Engineer: The target is bacterial magnesium-dependent phosphatase-1.

Target sequence: MSFRLFVFDLDETLWCVDQVGVDPFEGPFELEGSHLARSEKSTVELRPGIRKLLRAIHRSGGLVSLVCRSEEETCNEVLEIFGIRDRFFYPRYGLQEKGEAILEILAEIHKRLGVVISPKEVLLVDDAVANLVEAKRVGARALLYGRDIRNLSELQKWVT

Starting minibinder: GPTLKELTKEQLEELDKIEKNPTVHGLKNIFNALYRYLEADPKYKKYEEEFIPLLKEFSVHKKKKLPSYHKKLKKQVEKWYKEA

Folding the sequences together gives this model.
Amino acid sequence: MSFRLFVFDLDETLWCVDQVGVDPFEGPFELEGSHLARSEKSTVELRPGIRKLLRAIHRSGGLVSLVCRSEEETCNEVLEIFGIRDRFFYPRYGLQEKGEAILEILAEIHKRLGVVISPKEVLLVDDAVANLVEAKRVGARALLYGRDIRNLSELQKWVT
Amino acid sequence: GPTLKELTKEQLEELDKIEKNPTVHGLKNIFNALYRYLEADPKYKKYEEEFIPLLKEFSVHKKKKLPSYHKKLKKQVEKWYKEA
């Protein structure tokens, strides 16, 4: 079975967020090296292998998107600083059900690209089983980061 | 692997460790461990189905509600521990 759309969660899946207190993580961020973005209150560390993985998905003809519950402006800033924002088609942000978000991404792919992708051709990668349940409800496949895979490079076997 | 009784005992210990400062990550790890165990064997289908509503509440997690989610999860796991 091959997947045509890879959907990623951000926090604790593509990157780790470390912040002081309960405030929303916010910028402005500065890049430190190639994998760390730091602001006054937050540190975001990009997981190893993500850039290579995104290139591999692109070469395979696959599409990539994301669904995350963090604030859109801040997430976009960090994605831009890491130089990977352009890899994600129609990201979904804020508090929304992940299955619904996946269906919205599929509809936008159809609208803008003229491509029909079935939910069964979608792979969600997320670190919370609650989100996996939501994705499976709409017919998507899902992998639990931290148990089904322990690092992003393991996704290579799903890319072709 | 562990029995349901052993797993629920282990997760009650984890819940106790975070009781005074429940966090999204701490509760998420406990939810993940429990759900993966229950979903792996059809004989636990009833428990899996009981768990889904609580998973949905937590999936929208709001920081001010973390103590409430901890209390609900602990109550659910205590019930299963006694039944196992």

Analyst: All the structures and binding outcomes here are computed predictions, with nothing measured.

Engineer: The first mutant has histidine in place of the binder's Lys63, which hydrogen-bonds to the backbone of target Val22. What happens?

Analyst: It ranks worse than the start, which remains the running best. The mutant has no reliable placement on the target. Histidine may be too short to reach the backbone as lysine does.

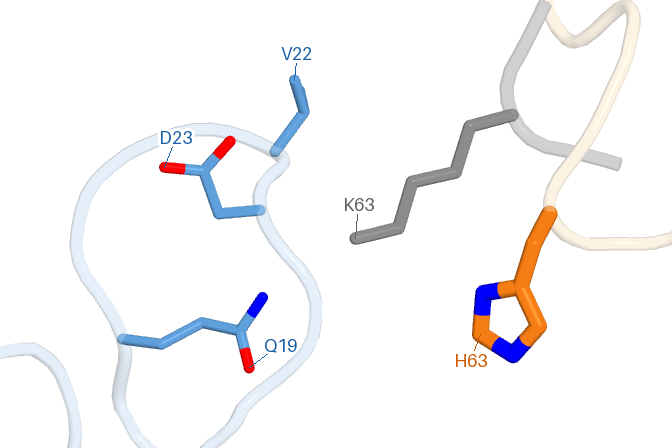
Histidine (orange) in place of Lys63 (gray), overlaid on the earlier pose, with target Gln19, Val22 and Asp23 (blue). In every panel, a dashed line is a polar contact in that particular model; the text goes by what most predictions agree on, which may be fewer bonds.

Engineer: What about valine in place of Leu55, which rests against target Ala130 from the binder's third helix?

Analyst: Predicted binding is weaker, and the binder's position becomes uncertain. Valine is shorter and less suited to a helix, so it probably covers the small alanine less well.

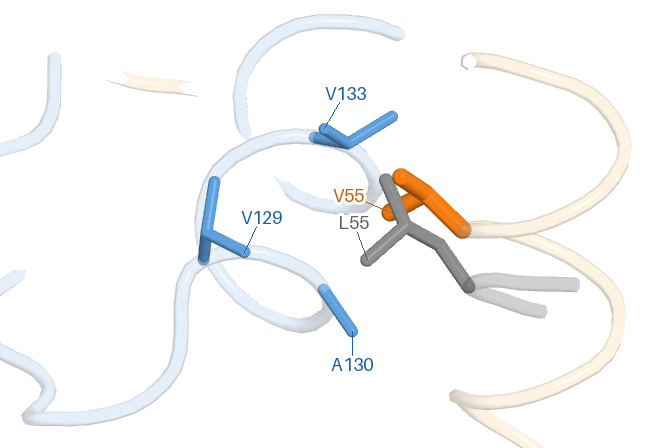
Valine in place of Leu55, with target Val129, Ala130 and Val133.

Engineer: Next come tyrosine in place of Lys28 and isoleucine in place of Phe31, in the binder's second helix. The lysine lies against target Asp127 and Ala128, forming a salt bridge with the aspartate, while the phenylalanine grazes target Val129.

Analyst: The pair ranks worse than the start, with no dependable bound arrangement. Losing the positive charge beside Asp127 is a plausible cause, but the two mutations' effects can't be separated.

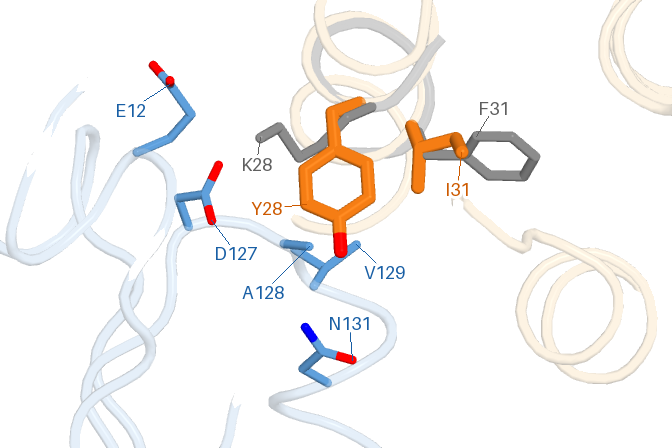
Tyrosine in place of Lys28 and isoleucine in place of Phe31, overlaid on the earlier pose, with target Asp127, Ala128 and Val129.

Engineer: And arginine in place of Lys28 alone, at that same salt bridge to target Asp127?

Analyst: Predicted affinity is lower, and the complex is too uncertain to read contacts from. Arginine keeps the charge, which suggests that lysine's slimmer tip matters too.

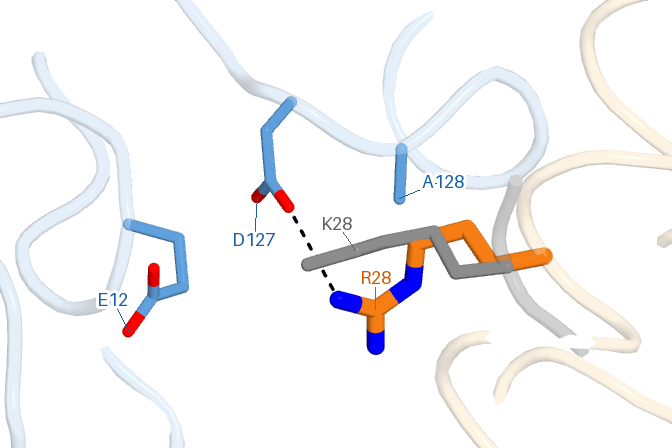
Arginine in place of Lys28, with target Glu12, Asp127 and Ala128.

Engineer: Now isoleucine in place of Asn32, together with valine in place of Leu55. The asparagine hydrogen-bonds to the backbone of target Asp127 and Val129 and touches Val129 and Leu144; the leucine meets target Ala130.

Analyst: The modelled interface deteriorates, leaving no convincing placement. Isoleucine's side chain cannot make those hydrogen bonds, but the valine already ranks worse alone, so isoleucine's own cost is unknown.

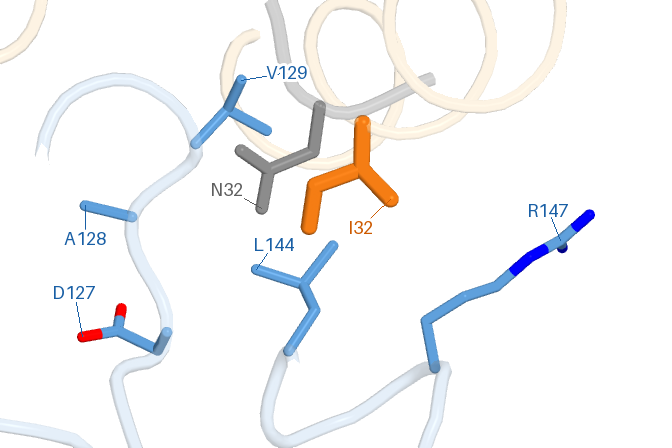
Isoleucine in place of Asn32, with target Asp127, Val129 and Leu144.

Engineer: How does tyrosine fare in place of Lys63, the residue bonded to the backbone of target Val22?

Analyst: It ranks worse, and its docking is unresolved. Both aromatic replacements fall behind, so this spot may prefer a flexible, positively charged hydrogen-bond donor.

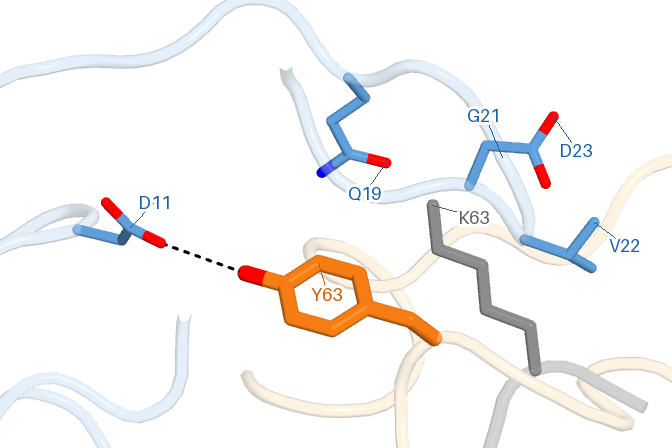
Tyrosine in place of Lys63, with target Gln19, Val22 and Asp23.

Engineer: Take lysine in place of Glu39, which forms a salt bridge with target Lys136.

Analyst: Predicted binding is weaker than for the start. No trustworthy complex emerges, but the mutation likely turns an attraction into repulsion between two lysines.

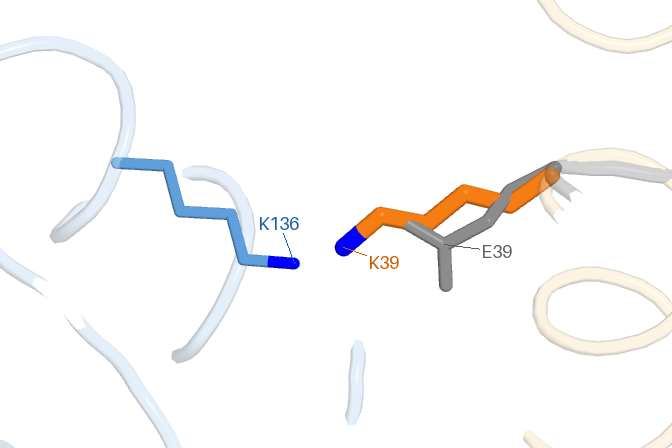
Lysine in place of Glu39, overlaid on the earlier pose, with target Lys136.

Engineer: What about arginine in place of His25, a second-helix residue with no consistent target contact?

Analyst: The modelled interface improves, and this becomes the running best. The arginine forms a salt bridge with target Glu12. Its length and dependable positive charge probably let it engage a carboxylate that histidine leaves unused.

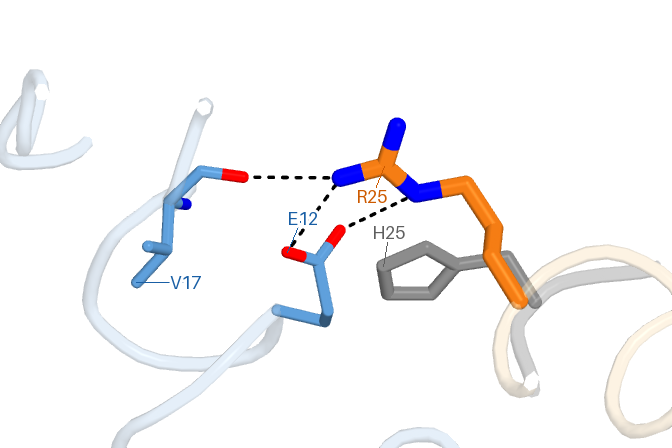
Arginine in place of His25, with target Glu12 and Val17.

Engineer: On that background, the next mutant has tyrosine in place of Val24 and glutamate in place of Lys62. Neither original residue keeps a contact with the target.

Analyst: Predicted affinity is far higher, and both mutations carry forward. Binder Tyr24 brushes target Ala128 and Asn131, while Glu62, in a binder loop, rests on target Leu95. Elsewhere, binder Ser59 gains contact with target Ala130, binder Val60 meets target Glu97, and binder His61 hydrogen-bonds to target Arg69. The gain may reflect closer seating of that whole stretch, though neither mutation can take the credit alone.

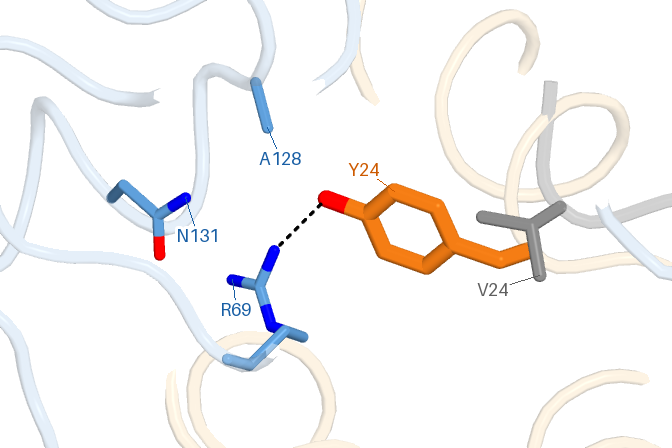
Tyrosine in place of Val24, with target Arg69, Ala128 and Asn131.

Engineer: Next is valine in place of Arg36. On the target, this arginine touches Leu144, forms a salt bridge with Asp148 and sits near the positive Lys136.

Analyst: It ranks better and becomes the running best. The valine lies against target Arg147. Relief from repulsion by Lys136, along with this new packing, seems to outweigh the lost salt bridge.

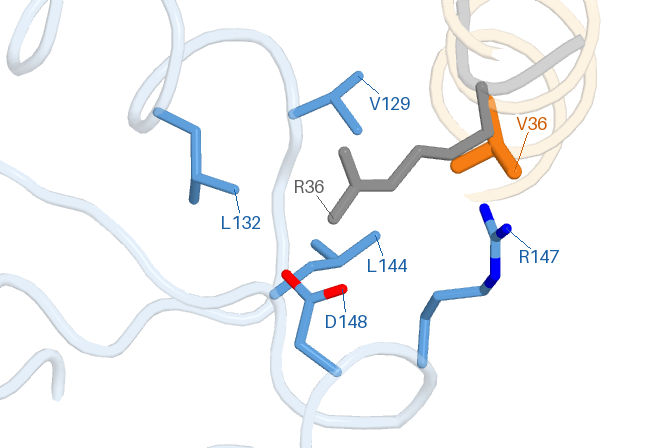
Valine in place of Arg36, with target Leu144, Arg147 and Asp148.

Engineer: And alanine in place of Val60, which sits against the target's loop residues Gln96 and Glu97?

Analyst: Predicted binding is much weaker, so valine stays. Alanine holds no lasting contact, presumably because one methyl group cannot span the gap. Even polar residues like these offer carbon atoms for a larger side chain to pack against.

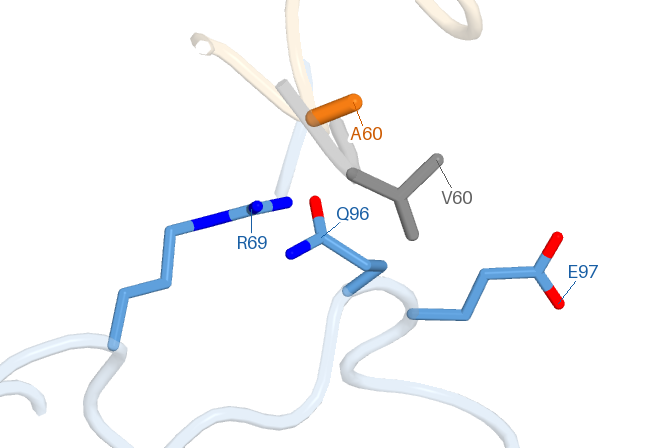
Alanine in place of Val60, with target Arg69, Gln96 and Glu97.

Engineer: What does arginine do in place of Tyr35, which lies across target Val129 and Val133?

Analyst: The modelled interface deteriorates sharply, and the binder can't be placed with any certainty. Those valines form a nonpolar patch on a target helix, which likely suits a ring much better than a charged group.

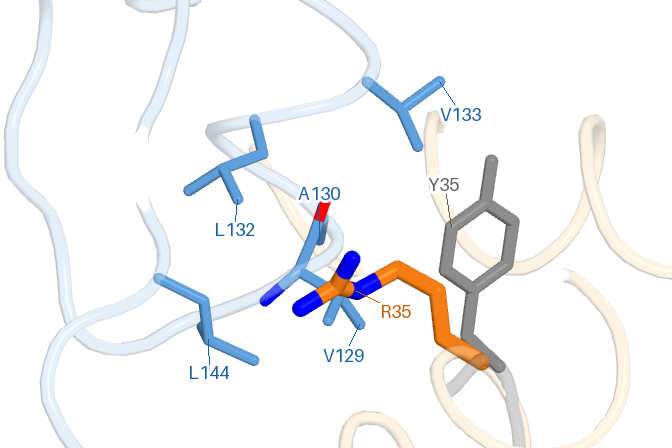
Arginine in place of Tyr35, overlaid on the earlier pose, with target Val129 and Val133.

Engineer: Now alanine in place of Ser59. The serine touches target Ala130 and has a backbone hydrogen bond to target Arg69.

Analyst: Predicted affinity is essentially unchanged, and the running best keeps serine. Alanine still meets Ala130, although the Arg69 bond drops out, as does a salt bridge between binder Lys56 and target Glu134. The serine's hydroxyl appears dispensable.

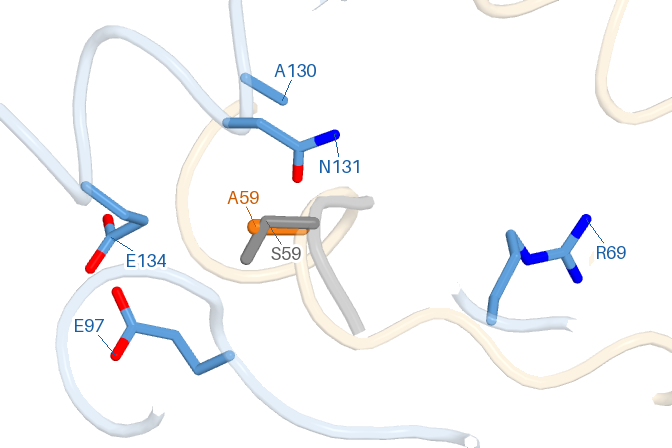
Alanine in place of Ser59, with target Arg69, Ala130 and Glu134.

Engineer: How about tryptophan in place of Tyr35, over target Val129 and Val133?

Analyst: It ranks about level, so tyrosine remains. Tryptophan covers the same two valines. Set beside the arginine result, this suggests the patch wants a broad, uncharged surface, which either aromatic residue supplies.

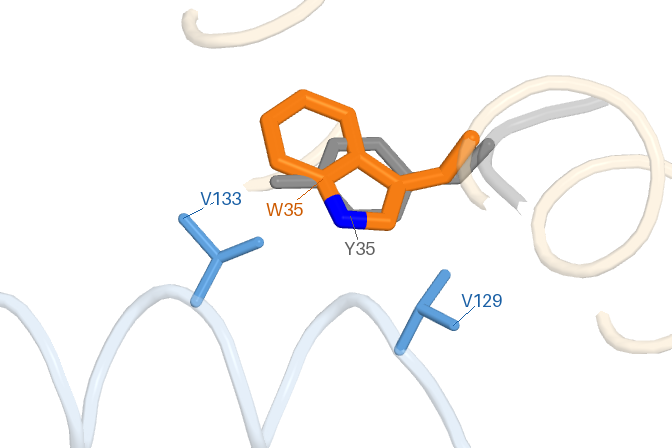
Tryptophan in place of Tyr35, with target Val129 and Val133.

Engineer: Then valine in place of Phe58, which makes only glancing contact with target Ala130?

Analyst: Predicted affinity is far lower. Valine has no regular target contact. Binder Ser59 leaves target Ala130 and hydrogen-bonds to target Glu134, which loses its salt bridge to binder Lys56. The ring's light contact hardly explains so large a drop; it may also brace the binder's third helix.

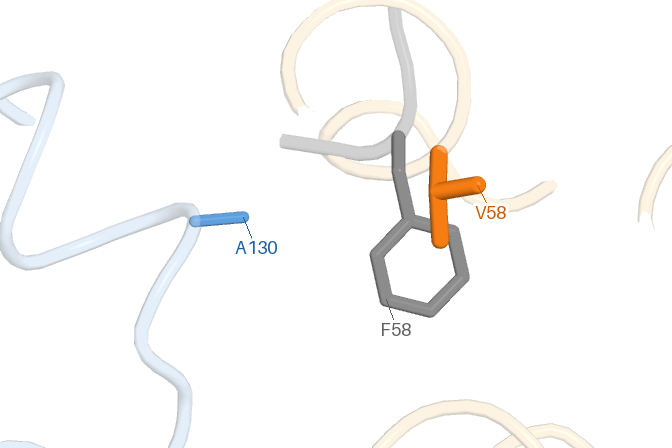
Valine in place of Phe58, with target Ala130.

Engineer: What about asparagine in place of Phe31, which just skims target Val129?

Analyst: Predicted binding is stronger, making this the running best. Asparagine touches Val129 just as lightly, while binder Ile52 gains contact with target Val133. The local contacts don't explain the improvement, though a small shift between the helices might.

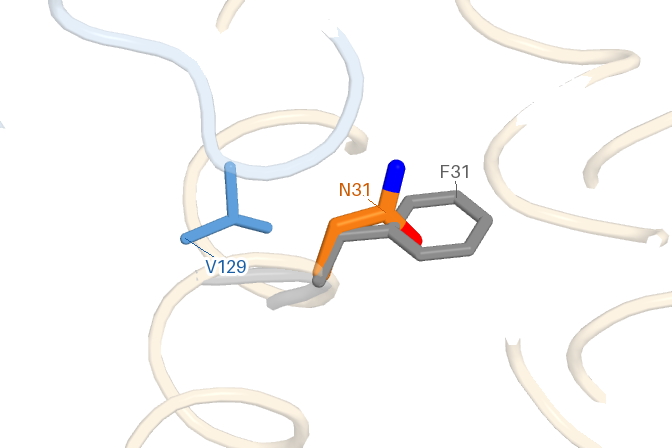
Asparagine in place of Phe31, with target Val129.

Engineer: Consider leucine in place of Ser59 with tyrosine in place of His61. The serine rests on target Ala130, and the histidine has a backbone hydrogen bond to target Arg69.

Analyst: This mutant ranks worse. The leucine touches target Ala130, Asn131 and Glu134 and makes a backbone hydrogen bond to Arg69, while the tyrosine meets target Val22 and Arg69. However, binder Lys56 loses a salt bridge with target Glu97, and binder Val60 leaves target Gln96. The added bulk may displace useful neighbouring contacts, though either mutation could be responsible.

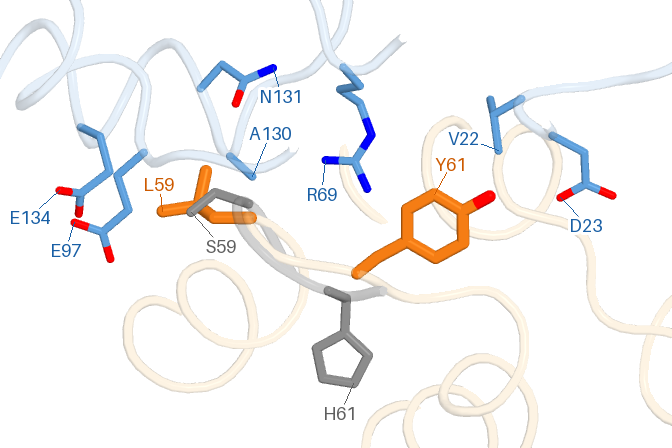
Leucine in place of Ser59 and tyrosine in place of His61, with target Val22, Arg69, Ala130, Asn131 and Glu134.

Engineer: Which design is best overall?

Analyst: The one carrying Tyr24, Arg25, Asn31, Val36 and Glu62. It ranks far better than the start, and its interface is predicted with confidence.

Final sequence: GPTLKELTKEQLEELDKIEKNPTYRGLKNINNALYVYLEADPKYKKYEEEFIPLLKEFSVHEKKKLPSYHKKLKKQVEKWYKEA

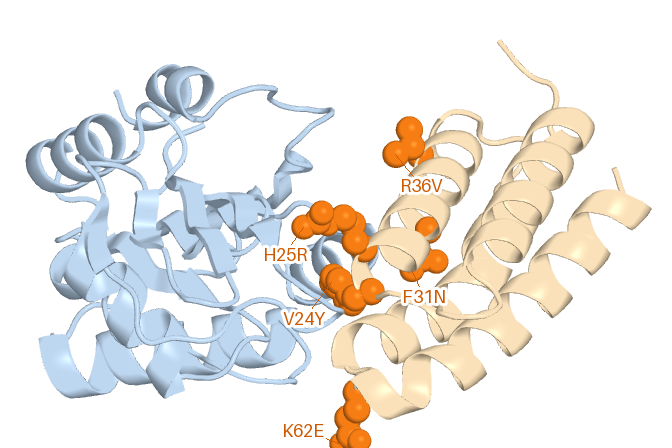
The final complex, with the target pale blue, the binder pale orange and side chains that differ from the start as orange spheres.

Engineer: So what does this target want from a binder?

Analyst: The predictions favor nonpolar cover for target Val129, Ala130 and Val133, supplied by an aromatic residue at binder position 35, along with Ile52, Leu55 and Phe58. They also favor valine over alanine at binder position 60, against target Gln96 and Glu97.

Around that patch, they favor matched charges: binder Arg25, Lys28 and Glu39 facing target Glu12, Asp127 and Lys136, respectively. The best binder keeps Lys63, and Asn32 with its hydrogen bonds to the target backbone. It has valine at 36, asparagine at 31 and a small residue at 59. Its Tyr24 and Glu62, favored as a pair, end up against target Arg69 and Leu95.

The predictions argue against positive charge near target Lys136 or over the two valines, against shrinking binder positions 55, 58 or 60, and against enlarging 59 and 61 together.